Side-chain swaps in an antibody Fv designed against an XRE-family transcriptional regulator

The target is a DNA-binding transcriptional regulator with an XRE-family helix-turn-helix domain, from Microbacterium sp. RURRCA19A.

Target sequence: MPSLVRQSDPMNVDEGEHALRRKRVASSIGIFIRETREEKGLSQDSVARISGLSTHAYGCLERGVSPSGRDANPTIDTLLRVSEALEIDLYAIWRIGIRGWQRYSPR

Starting Fv, numbered sequentially along each chain: VH: EVQLVESGGGLVQPGGSLRLSCAASGFTYDDPNAHWVRQAPGKGLEWVAYINTLIFLISYADSVKGRFTISADTSKNTAYLQMNSLRAEDTAVYYCARGDEDDPVRRYFDYWGQGTLVTVSS VL: DIQMTQSPSSLSASVGDRVTITCRASQSINDRLAWYQQKPGKAPKLLIYSASSLQSGVPSRFSGSGSGTDFTLTISSLQPEDFATYYCQQALKRPLTFGQGTKVEIK

Predicted starting complex, target first:
Amino acid sequence: MPSLVRQSDPMNVDEGEHALRRKRVASSIGIFIRETREEKGLSQDSVARISGLSTHAYGCLERGVSPSGRDANPTIDTLLRVSEALEIDLYAIWRIGIRGWQRYSPR
Amino acid sequence: EVQLVESGGGLVQPGGSLRLSCAASGFTYDDPNAHWVRQAPGKGLEWVAYINTLIFLISYADSVKGRFTISADTSKNTAYLQMNSLRAEDTAVYYCARGDEDDPVRRYFDYWGQGTLVTVSS
Amino acid sequence: DIQMTQSPSSLSASVGDRVTITCRASQSINDRLAWYQQKPGKAPKLLIYSASSLQSGVPSRFSGSGSGTDFTLTISSLQPEDFATYYCQQALKRPLTFGQGTKVEIK
Repeated sequence: MPSLVRQSDPMNVDEGEHALRRKRVASSIGIFIRETREEKGLSQDSVARISGLSTHAYGCLERGVSPSGRDANPTIDTLLRVSEALEIDLYAIWRIGIRGWQRYSPR
Repeated sequence: EVQLVESGGGLVQPGGSLRLSCAASGFTYDDPNAHWVRQAPGKGLEWVAYINTLIFLISYADSVKGRFTISADTSKNTAYLQMNSLRAEDTAVYYCARGDEDDPVRRYFDYWGQGTLVTVSS
Repeated sequence: DIQMTQSPSSLSASVGDRVTITCRASQSINDRLAWYQQKPGKAPKLLIYSASSLQSGVPSRFSGSGSGTDFTLTISSLQPEDFATYYCQQALKRPLTFGQGTKVEIK
């Protein structure tokens, strides 16, 4: 059934590529935030509280998902608050996100 | 191409001091995250110190705490190990090592310098 | 601190032999385990990260397995250039620690 032909047009392929890139960005940022928090000996609860997030919402961010189960898409303000709670620059988080967008995977 | 180059090793008397440097080139980012790992002659590898200027983290092995200080100059992409109150047991080849820039964990050693020999002897 | 114990301390083998080196952690390190090769007068070289992931440029005759506390490096068919000392390293938390090394020698 060539209804898939309509879904495979160049615009749909581009949107699929962007979704994949967003997923890698969310995952990369989540892993980096978690590893940084653990390295500094901080609890999820403490980072969440300082960042103005519920512990659930913060935990989702570390897993690369939103509380609704979609790929995480935190605001710039959220990332700034998390970076301050972790005592790092937002640049650190952004640099990791850029690598996820460029198809580099975290290990 | 990525390169790490250590310098500053040499012969020093017990109680003396040396400063090691690790110059990095060929990396995408100019934020040194450097480990120092040493190897005594005929012996195994021992992690010594770590600096990560991106997350503001410094850490030392217990055997060197209070005597060694790690630092970095991001404008030169260079890390340093200031070694004070040196002892005979500090005699080793000192390597600087870095994790992969894309690895958020940065606890593996993807890149190593050639090493610089420090000899502490009367 | 997490202690890493390698076995054996040394072994003799012939070209073409299958070589197995083991590494045991004093507590679970999940999959945070690396293997390095070091030849005399040279810096170590990363072979395996995350217990089983082959570093780029490393021959496929090298493989790693294990999780938790018990890990294995296998060389499926030993080559002349593989005579070296091998180290495991836990990458879970600092202080980062190495096994004492396994010297692989010509029989």

All structures and binding changes described here are computational predictions, not experimental observations.

The first candidate, heavy p.Asp103Gln/p.Pro104Asp/light p.Ser53Thr, is predicted to impair binding severely. In CDR-H3, heavy Gln103 loses the aspartate's salt bridge to target Arg107. Heavy Pro104 lies against target Ile31, Phe32 and Pro106, whereas its replacement pairs with target Arg37 in a different pose, perhaps because a charge suits that nonpolar patch poorly. Light position 53 makes no lasting contact either way. The starting design is kept.

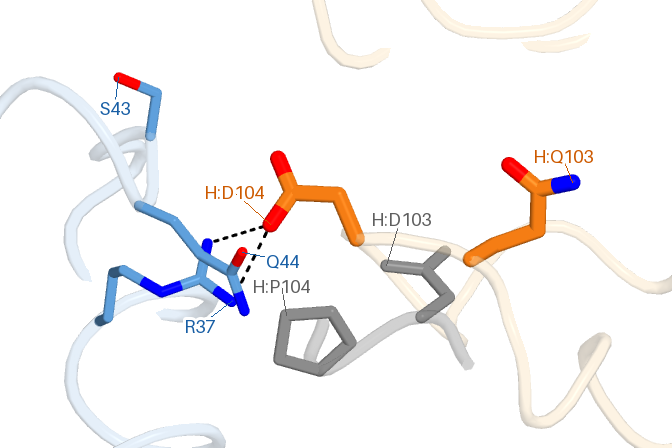
Heavy p.Asp103Gln/p.Pro104Asp, with the old binder overlaid on the new pose, old side chains gray, new ones orange and target Arg37, Ser43 and Gln44 blue. Each close-up shows one of several predicted models, with close polar atoms joined by dashes; some don't hold up in repeat predictions, and the text doesn't count them.

Heavy p.Val105Ile is predicted to improve binding. Valine touches only target Glu35, while isoleucine, one carbon larger, also reaches Phe32, Thr36 and Glu39. Fuller coverage of this helix face probably explains the gain, and the candidate becomes the best design so far.

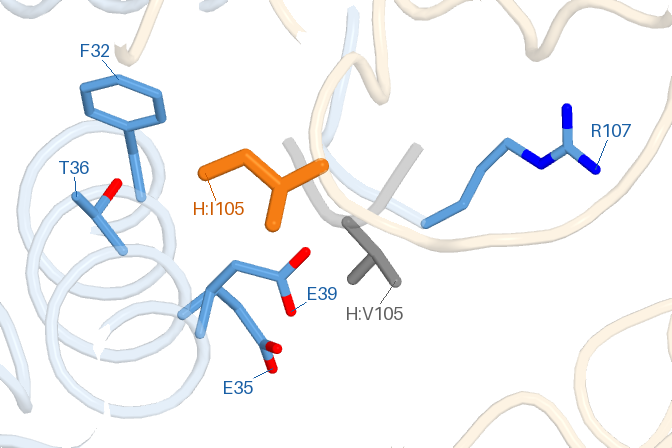
Heavy p.Val105Ile with target Phe32, Glu35, Thr36 and Glu39.

Heavy p.Asp100Arg/p.Ile105Val is predicted to be harmful and is dropped. Heavy Val105 again touches only target Glu35, and reversing the charge at heavy position 100 removes a salt bridge to target Arg107. The pose shifts, breaking three more salt bridges to target arginines. Either swap may contribute.

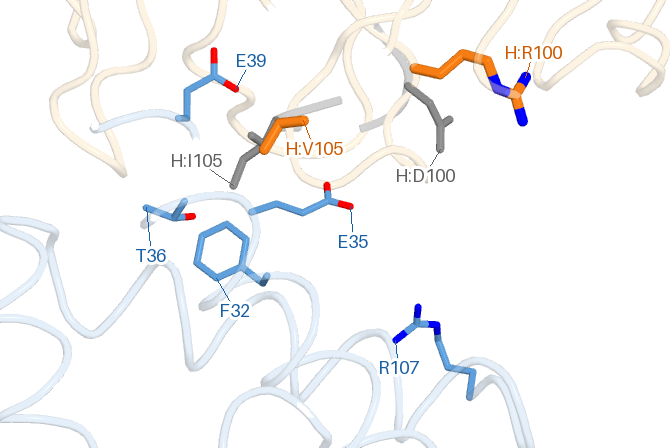
Heavy p.Asp100Arg/p.Ile105Val with target Phe32, Glu35, Glu39 and Arg107.

The next candidate, heavy p.Asp30Asn/p.Asp102Glu/p.Arg107His, is predicted to be helpful. Heavy His107 trades the arginine's salt bridge with target Glu39 for a hydrogen bond and close packing. Heavy Glu102 stays against target Arg99 and Tyr104 without the former salt bridge, and heavy position 30 remains outside the interface. Heavy Leu54 and Ile55 gain contacts with target Arg95 and Lys40, respectively. These mixed changes single out no cause, and all three swaps are carried forward.

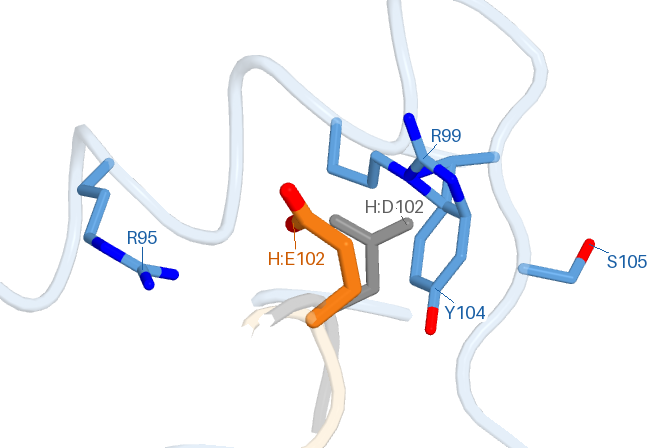
Heavy p.Asp102Glu with target Arg95, Arg99 and Tyr104.

Heavy p.Pro104Tyr is predicted to impair binding. Both residues touch target Ile96, but with tyrosine, heavy Asp31 loses its packing against target Arg95 and heavy Glu101 its backbone hydrogen bond to that residue. Proline restricts the backbone and may hold CDR-H3 in a useful shape, so it stays.

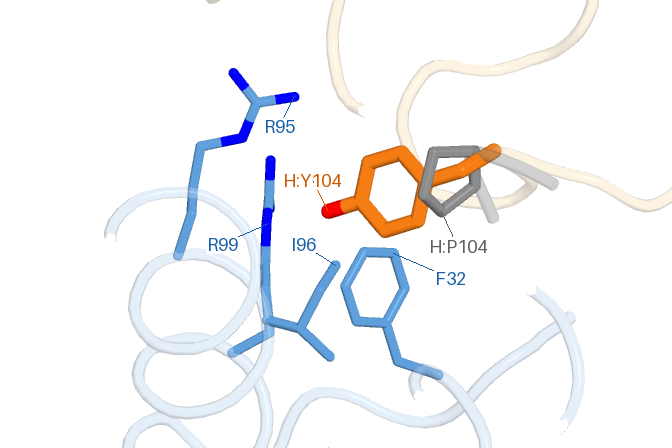
Heavy p.Pro104Tyr with target Phe32, Arg95 and Ile96.

Combining heavy p.Tyr29Gly/p.Asp31Asn/p.Tyr108Phe/p.Asp110Arg is predicted to be very harmful, and none of the swaps is kept. Target Arg95 loses both the ring of heavy Tyr29 and the charge of heavy Asp31. Target Arg107 loses its salt bridge with heavy Asp110 and a glancing contact with heavy Tyr108. Stripping partners from two arginines at once plausibly accounts for the cost.

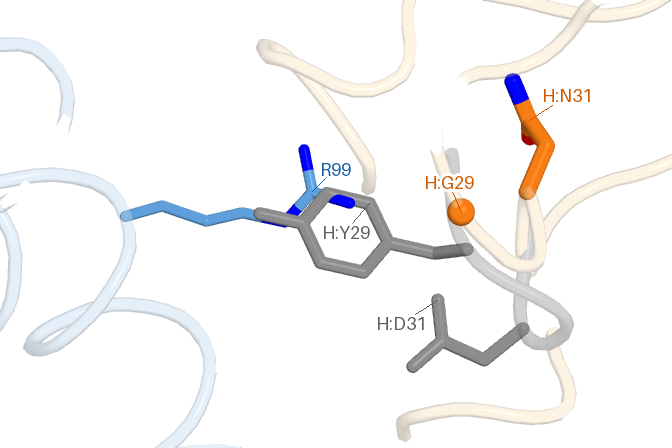
Heavy p.Tyr29Gly/p.Asp31Asn with target Arg99, the old binder overlaid on the new pose.

Heavy p.Pro104Tyr/p.Ile105Val/light p.Arg94Pro is predicted to impair binding greatly and is discarded. Contact with target Phe32 passes from heavy position 105 to heavy Tyr104. Light Pro94 only grazes target Glu39, which the arginine holds by a salt bridge and a hydrogen bond to its backbone. The loss exceeds that from the tyrosine alone, suggesting that one or both accompanying swaps add to it.

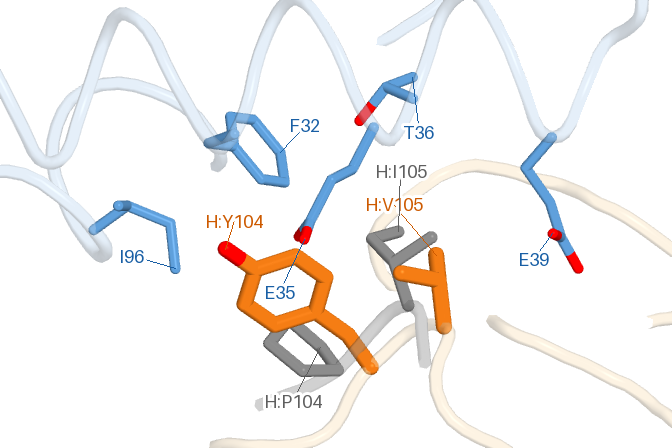
Heavy p.Pro104Tyr/p.Ile105Val with target Phe32, Glu35, Glu39 and Ile96.

A candidate carrying heavy p.Phe56Asn/p.Leu57Val/p.Asp103Ser/p.Ile105Val is predicted to improve binding. In CDR-H2, heavy Asn56 exchanges packing against target Ile88 and Asp89 for a hydrogen bond to the target Glu87 backbone, and heavy Val57 contacts target Lys40 instead of Glu39. Heavy Ser103 gives up a salt bridge to target Arg107 but removes a negative charge near target Glu35, possibly easing repulsion. Heavy Val105 here retains the isoleucine's contacts with target Phe32, Glu35 and Glu39, so the extra carbon may matter less in this setting. All four swaps enter the best design so far.

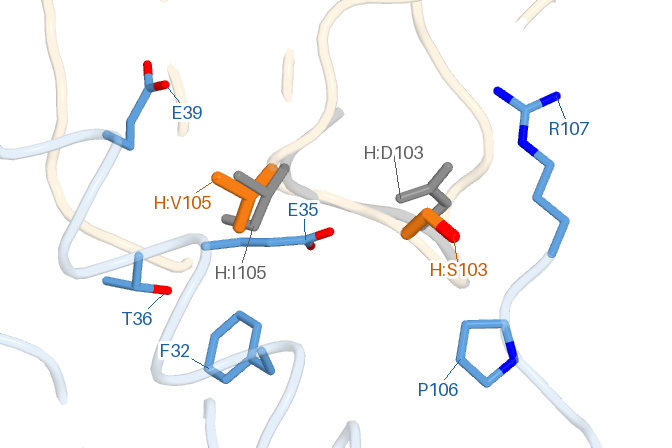
Heavy p.Asp103Ser/p.Ile105Val with target Phe32, Glu35, Glu39, Pro106 and Arg107.

Heavy p.Tyr29Arg/p.Val105Ala/p.Arg106Thr/light p.Arg94Tyr is predicted to be strongly harmful. Heavy Arg29 hydrogen-bonds to target Tyr91 but brings positive charge beside target Arg95 and Arg99, and heavy Ala105 falls short of target Phe32. Heavy Thr106 and light Tyr94 forfeit salt bridges to target Glu35 and Glu39, respectively. Charge matching and packing both appear to suffer, and the candidate is set aside.

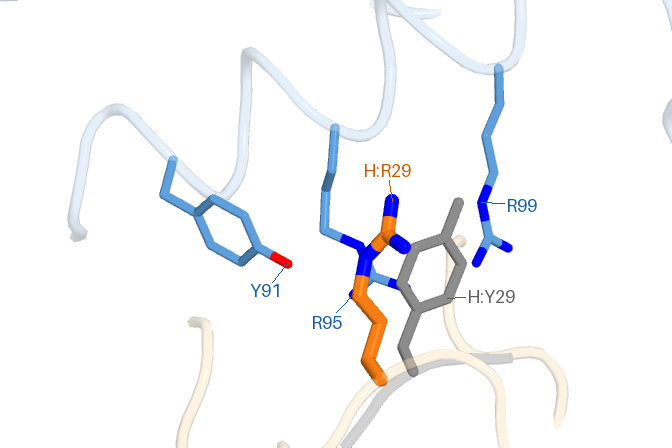
Heavy p.Tyr29Arg with target Tyr91, Arg95 and Arg99.

The set heavy p.Leu54Tyr/p.Ile55Leu/p.Val57Leu/p.Asp100Glu is predicted to impair binding and is not retained. As the pose shifts, heavy Tyr54 leaves target Phe32 and Ala92 for Asp89, and heavy Leu55 loses target Thr36 and Glu39. Heavy Leu57 reaches target Glu39 and heavy Glu100 pairs with target Arg99, but these gains apparently cannot offset the disturbed CDR-H2 packing.

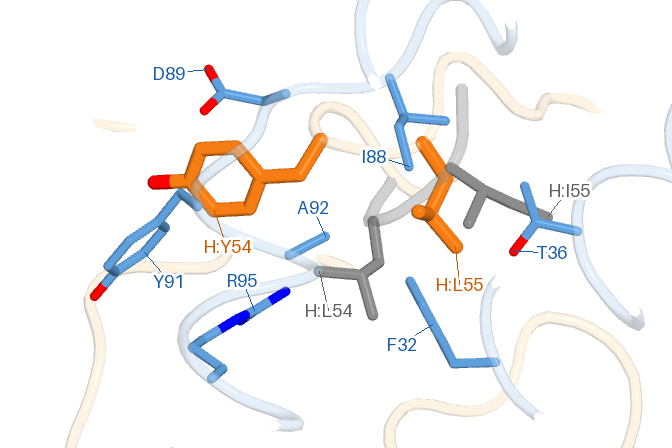
Heavy p.Leu54Tyr/p.Ile55Leu with target Phe32, Ile88, Asp89, Tyr91 and Arg95.

Heavy p.Tyr50Asn/p.Val105Tyr/light p.Tyr49Thr is predicted to impair binding sharply. Heavy Tyr105 gains target Ile31 but loses Glu39, and its bulk may be why neighbouring heavy Arg106 parts from target Glu35. Heavy Asn50 lacks the tyrosine's faint contact with target Glu39, and light Thr49 lacks the packing against target Arg107. The best design so far is unchanged.

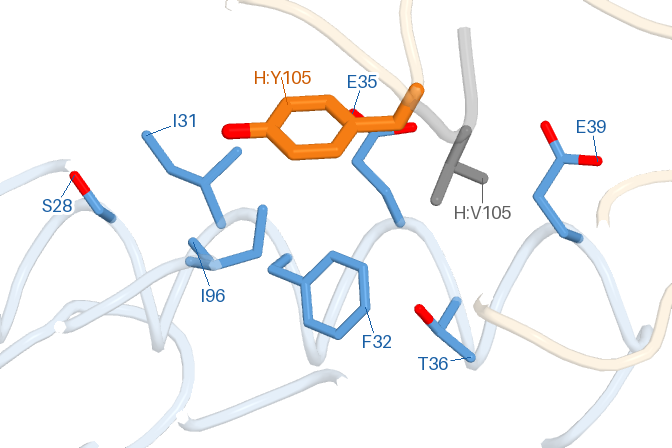
Heavy p.Val105Tyr with target Ile31, Phe32, Glu35 and Glu39.

Introducing heavy p.Tyr29Asp/p.Leu54Asn/p.Glu102Asp is predicted to be very harmful, and the swaps are dropped. Heavy Asp29 forms a salt bridge with target Arg95, and heavy Asp102 with target Arg99 and Arg103, but both lose their predecessors' packing. Heavy Leu54 nestles among target Phe32, Tyr91, Ala92 and Arg95, whereas polar asparagine merely skims the area. Extra charge pairs seem a poor substitute for close packing here.

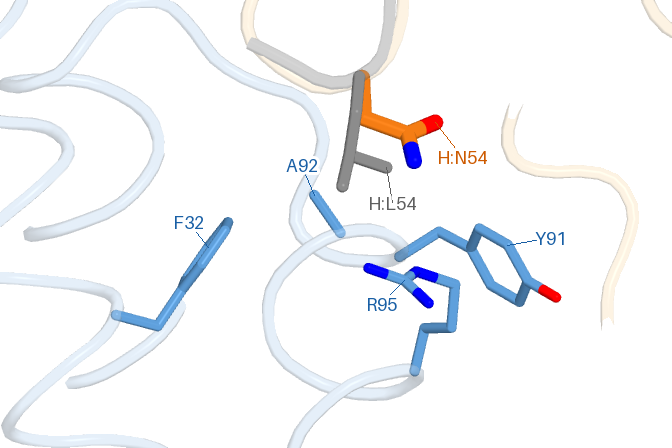
Heavy p.Leu54Asn with target Phe32, Tyr91, Ala92 and Arg95.

On its own, heavy p.Leu54Trp is predicted to impair binding severely. Tryptophan keeps target Phe32, Ala92 and Arg95 and exchanges Tyr91 for Ile96. Heavy Glu101 moves its backbone hydrogen bond from target Arg95 to Arg99, and heavy Glu102 its salt bridge from target Arg99 to Arg103. The large ring probably disturbs the surrounding fit, suggesting that size matters as well as hydrophobicity. Leucine stays.

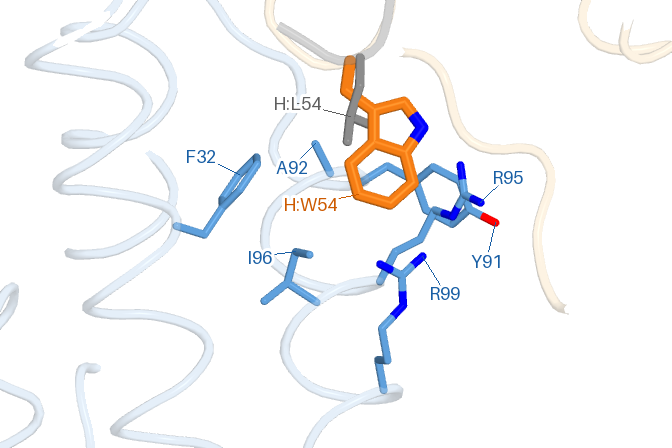
Heavy p.Leu54Trp with target Phe32, Tyr91, Ala92, Arg95 and Ile96.

Heavy p.Ile55Tyr/p.His107Lys is predicted to be harmful and is not adopted. Heavy Ile55 rests on target Phe32, Thr36, Glu39 and Ile88, its backbone hydrogen-bonded to target Lys40. Tyrosine keeps only Phe32 and moves onto target Tyr91, Ala92 and Ile96 in a shifted pose. Heavy Lys107 gains a salt bridge to target Glu39, while heavy Tyr29 and Asp31 lose their hold on target Arg95. The displacement may outweigh the new pairing.

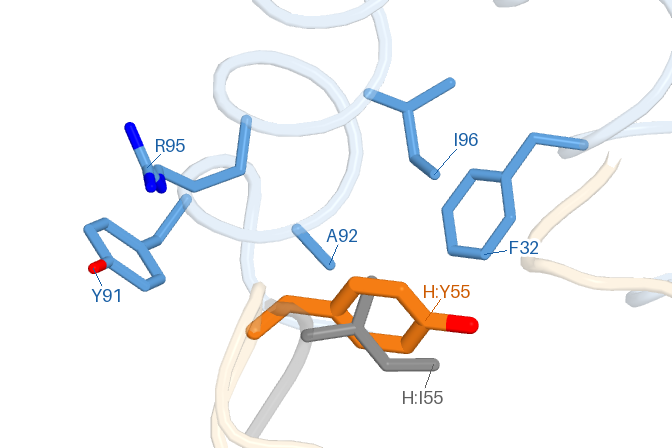
Heavy p.Ile55Tyr with target Phe32, Tyr91, Ala92 and Ile96, the old binder overlaid on the new pose.

The pair heavy p.Tyr50Leu/p.Asp110Tyr is predicted to be helpful. Either residue at heavy position 50 only brushes target Glu39, and heavy Tyr110 loses the aspartate's salt bridge to target Arg107 without finding another steady partner. The contacts do not explain the gain. Both swaps join the best design so far.

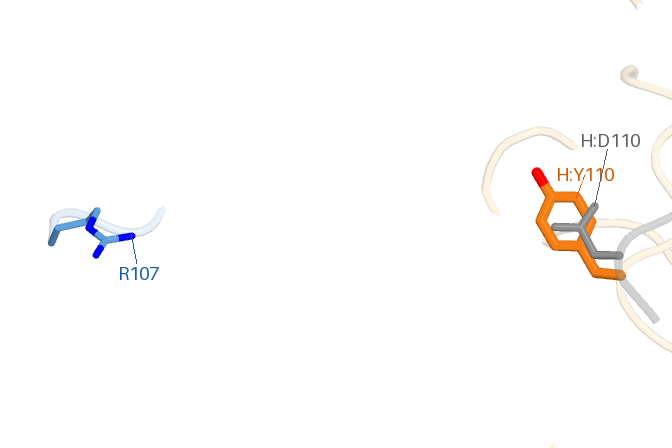
Heavy p.Asp110Tyr with target Arg107.

Heavy p.Asp31Arg/p.Leu54Tyr is predicted to impair binding and is set aside. The reversed charge at heavy position 31 pairs with target Asp89 instead of Arg95, which finds heavy Glu101 as a partner. Heavy Tyr54 makes only marginal contacts where leucine fits closely, consistent with the other losses involving this position, although the two effects cannot be separated.

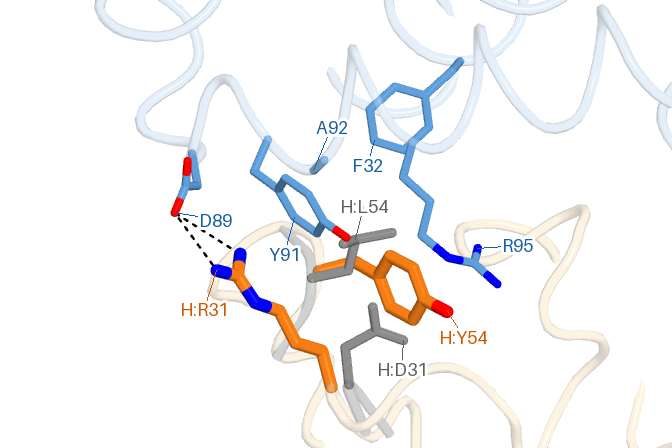
Heavy p.Asp31Arg/p.Leu54Tyr with target Phe32, Asp89, Tyr91, Ala92 and Arg95.

A candidate with heavy p.Asp31Glu/p.Glu101Arg/p.Arg106Asp/p.His107Asn is predicted to be strongly harmful and is discarded. Heavy Glu31 preserves the salt bridge to target Arg95, and heavy Asn107 the hydrogen bond to target Glu39. The charge reversals are the likelier causes: heavy Arg101 sits near the similarly charged target Arg99, and heavy Asp106 cannot maintain the salt bridge to target Glu35.

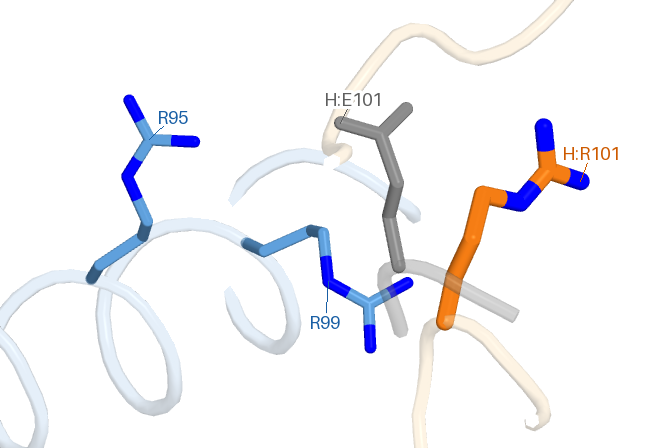
Heavy p.Glu101Arg with target Arg95 and Arg99.

The best design overall carries heavy p.Asp30Asn/p.Tyr50Leu/p.Phe56Asn/p.Leu57Val/p.Asp102Glu/p.Asp103Ser/p.Arg107His/p.Asp110Tyr and an unchanged light chain. Its interface is modelled with confidence, and it is predicted to bind far better than the starting Fv.

Final sequence: VH: EVQLVESGGGLVQPGGSLRLSCAASGFTYNDPNAHWVRQAPGKGLEWVALINTLINVISYADSVKGRFTISADTSKNTAYLQMNSLRAEDTAVYYCARGDEESPVRHYFYYWGQGTLVTVSS VL: DIQMTQSPSSLSASVGDRVTITCRASQSINDRLAWYQQKPGKAPKLLIYSASSLQSGVPSRFSGSGSGTDFTLTISSLQPEDFATYYCQQALKRPLTFGQGTKVEIK

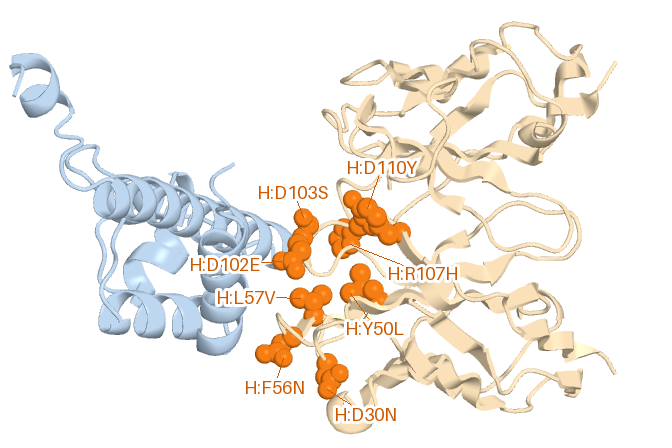
The final complex, with the target pale blue, the binder pale orange and side chains that differ from the start as orange spheres.

Against this target, the predictions favor medium-sized aliphatic side chains around target Phe32. Heavy Leu54 covers the side formed by target Tyr91, Ala92 and Arg95, and heavy Ile55 the side formed by target Thr36 and Ile88. Proline is preferred at heavy position 104, and valine or isoleucine at heavy position 105, with isoleucine ahead in the one direct comparison.

Around this core, the predictions favor matched charges. Target Arg95 and Arg99 are met by the ring of heavy Tyr29, the acids of heavy Asp31 and Glu102, and the backbone of heavy Glu101. Target Glu35 and Glu39 are met by heavy Arg106 and light Arg94, with a hydrogen bond from heavy His107. Salt bridges to target Arg107 appear dispensable, since two improved candidates each give one up.

The predictions disfavor aromatic side chains in the core, most clearly at heavy positions 54 and 104, where single swaps isolate the effect, and more tentatively at heavy positions 55 and 105. The combined swaps also argue against polar residues in that core, arginines beside target Arg95 or Arg99, and trading close packing for additional salt bridges.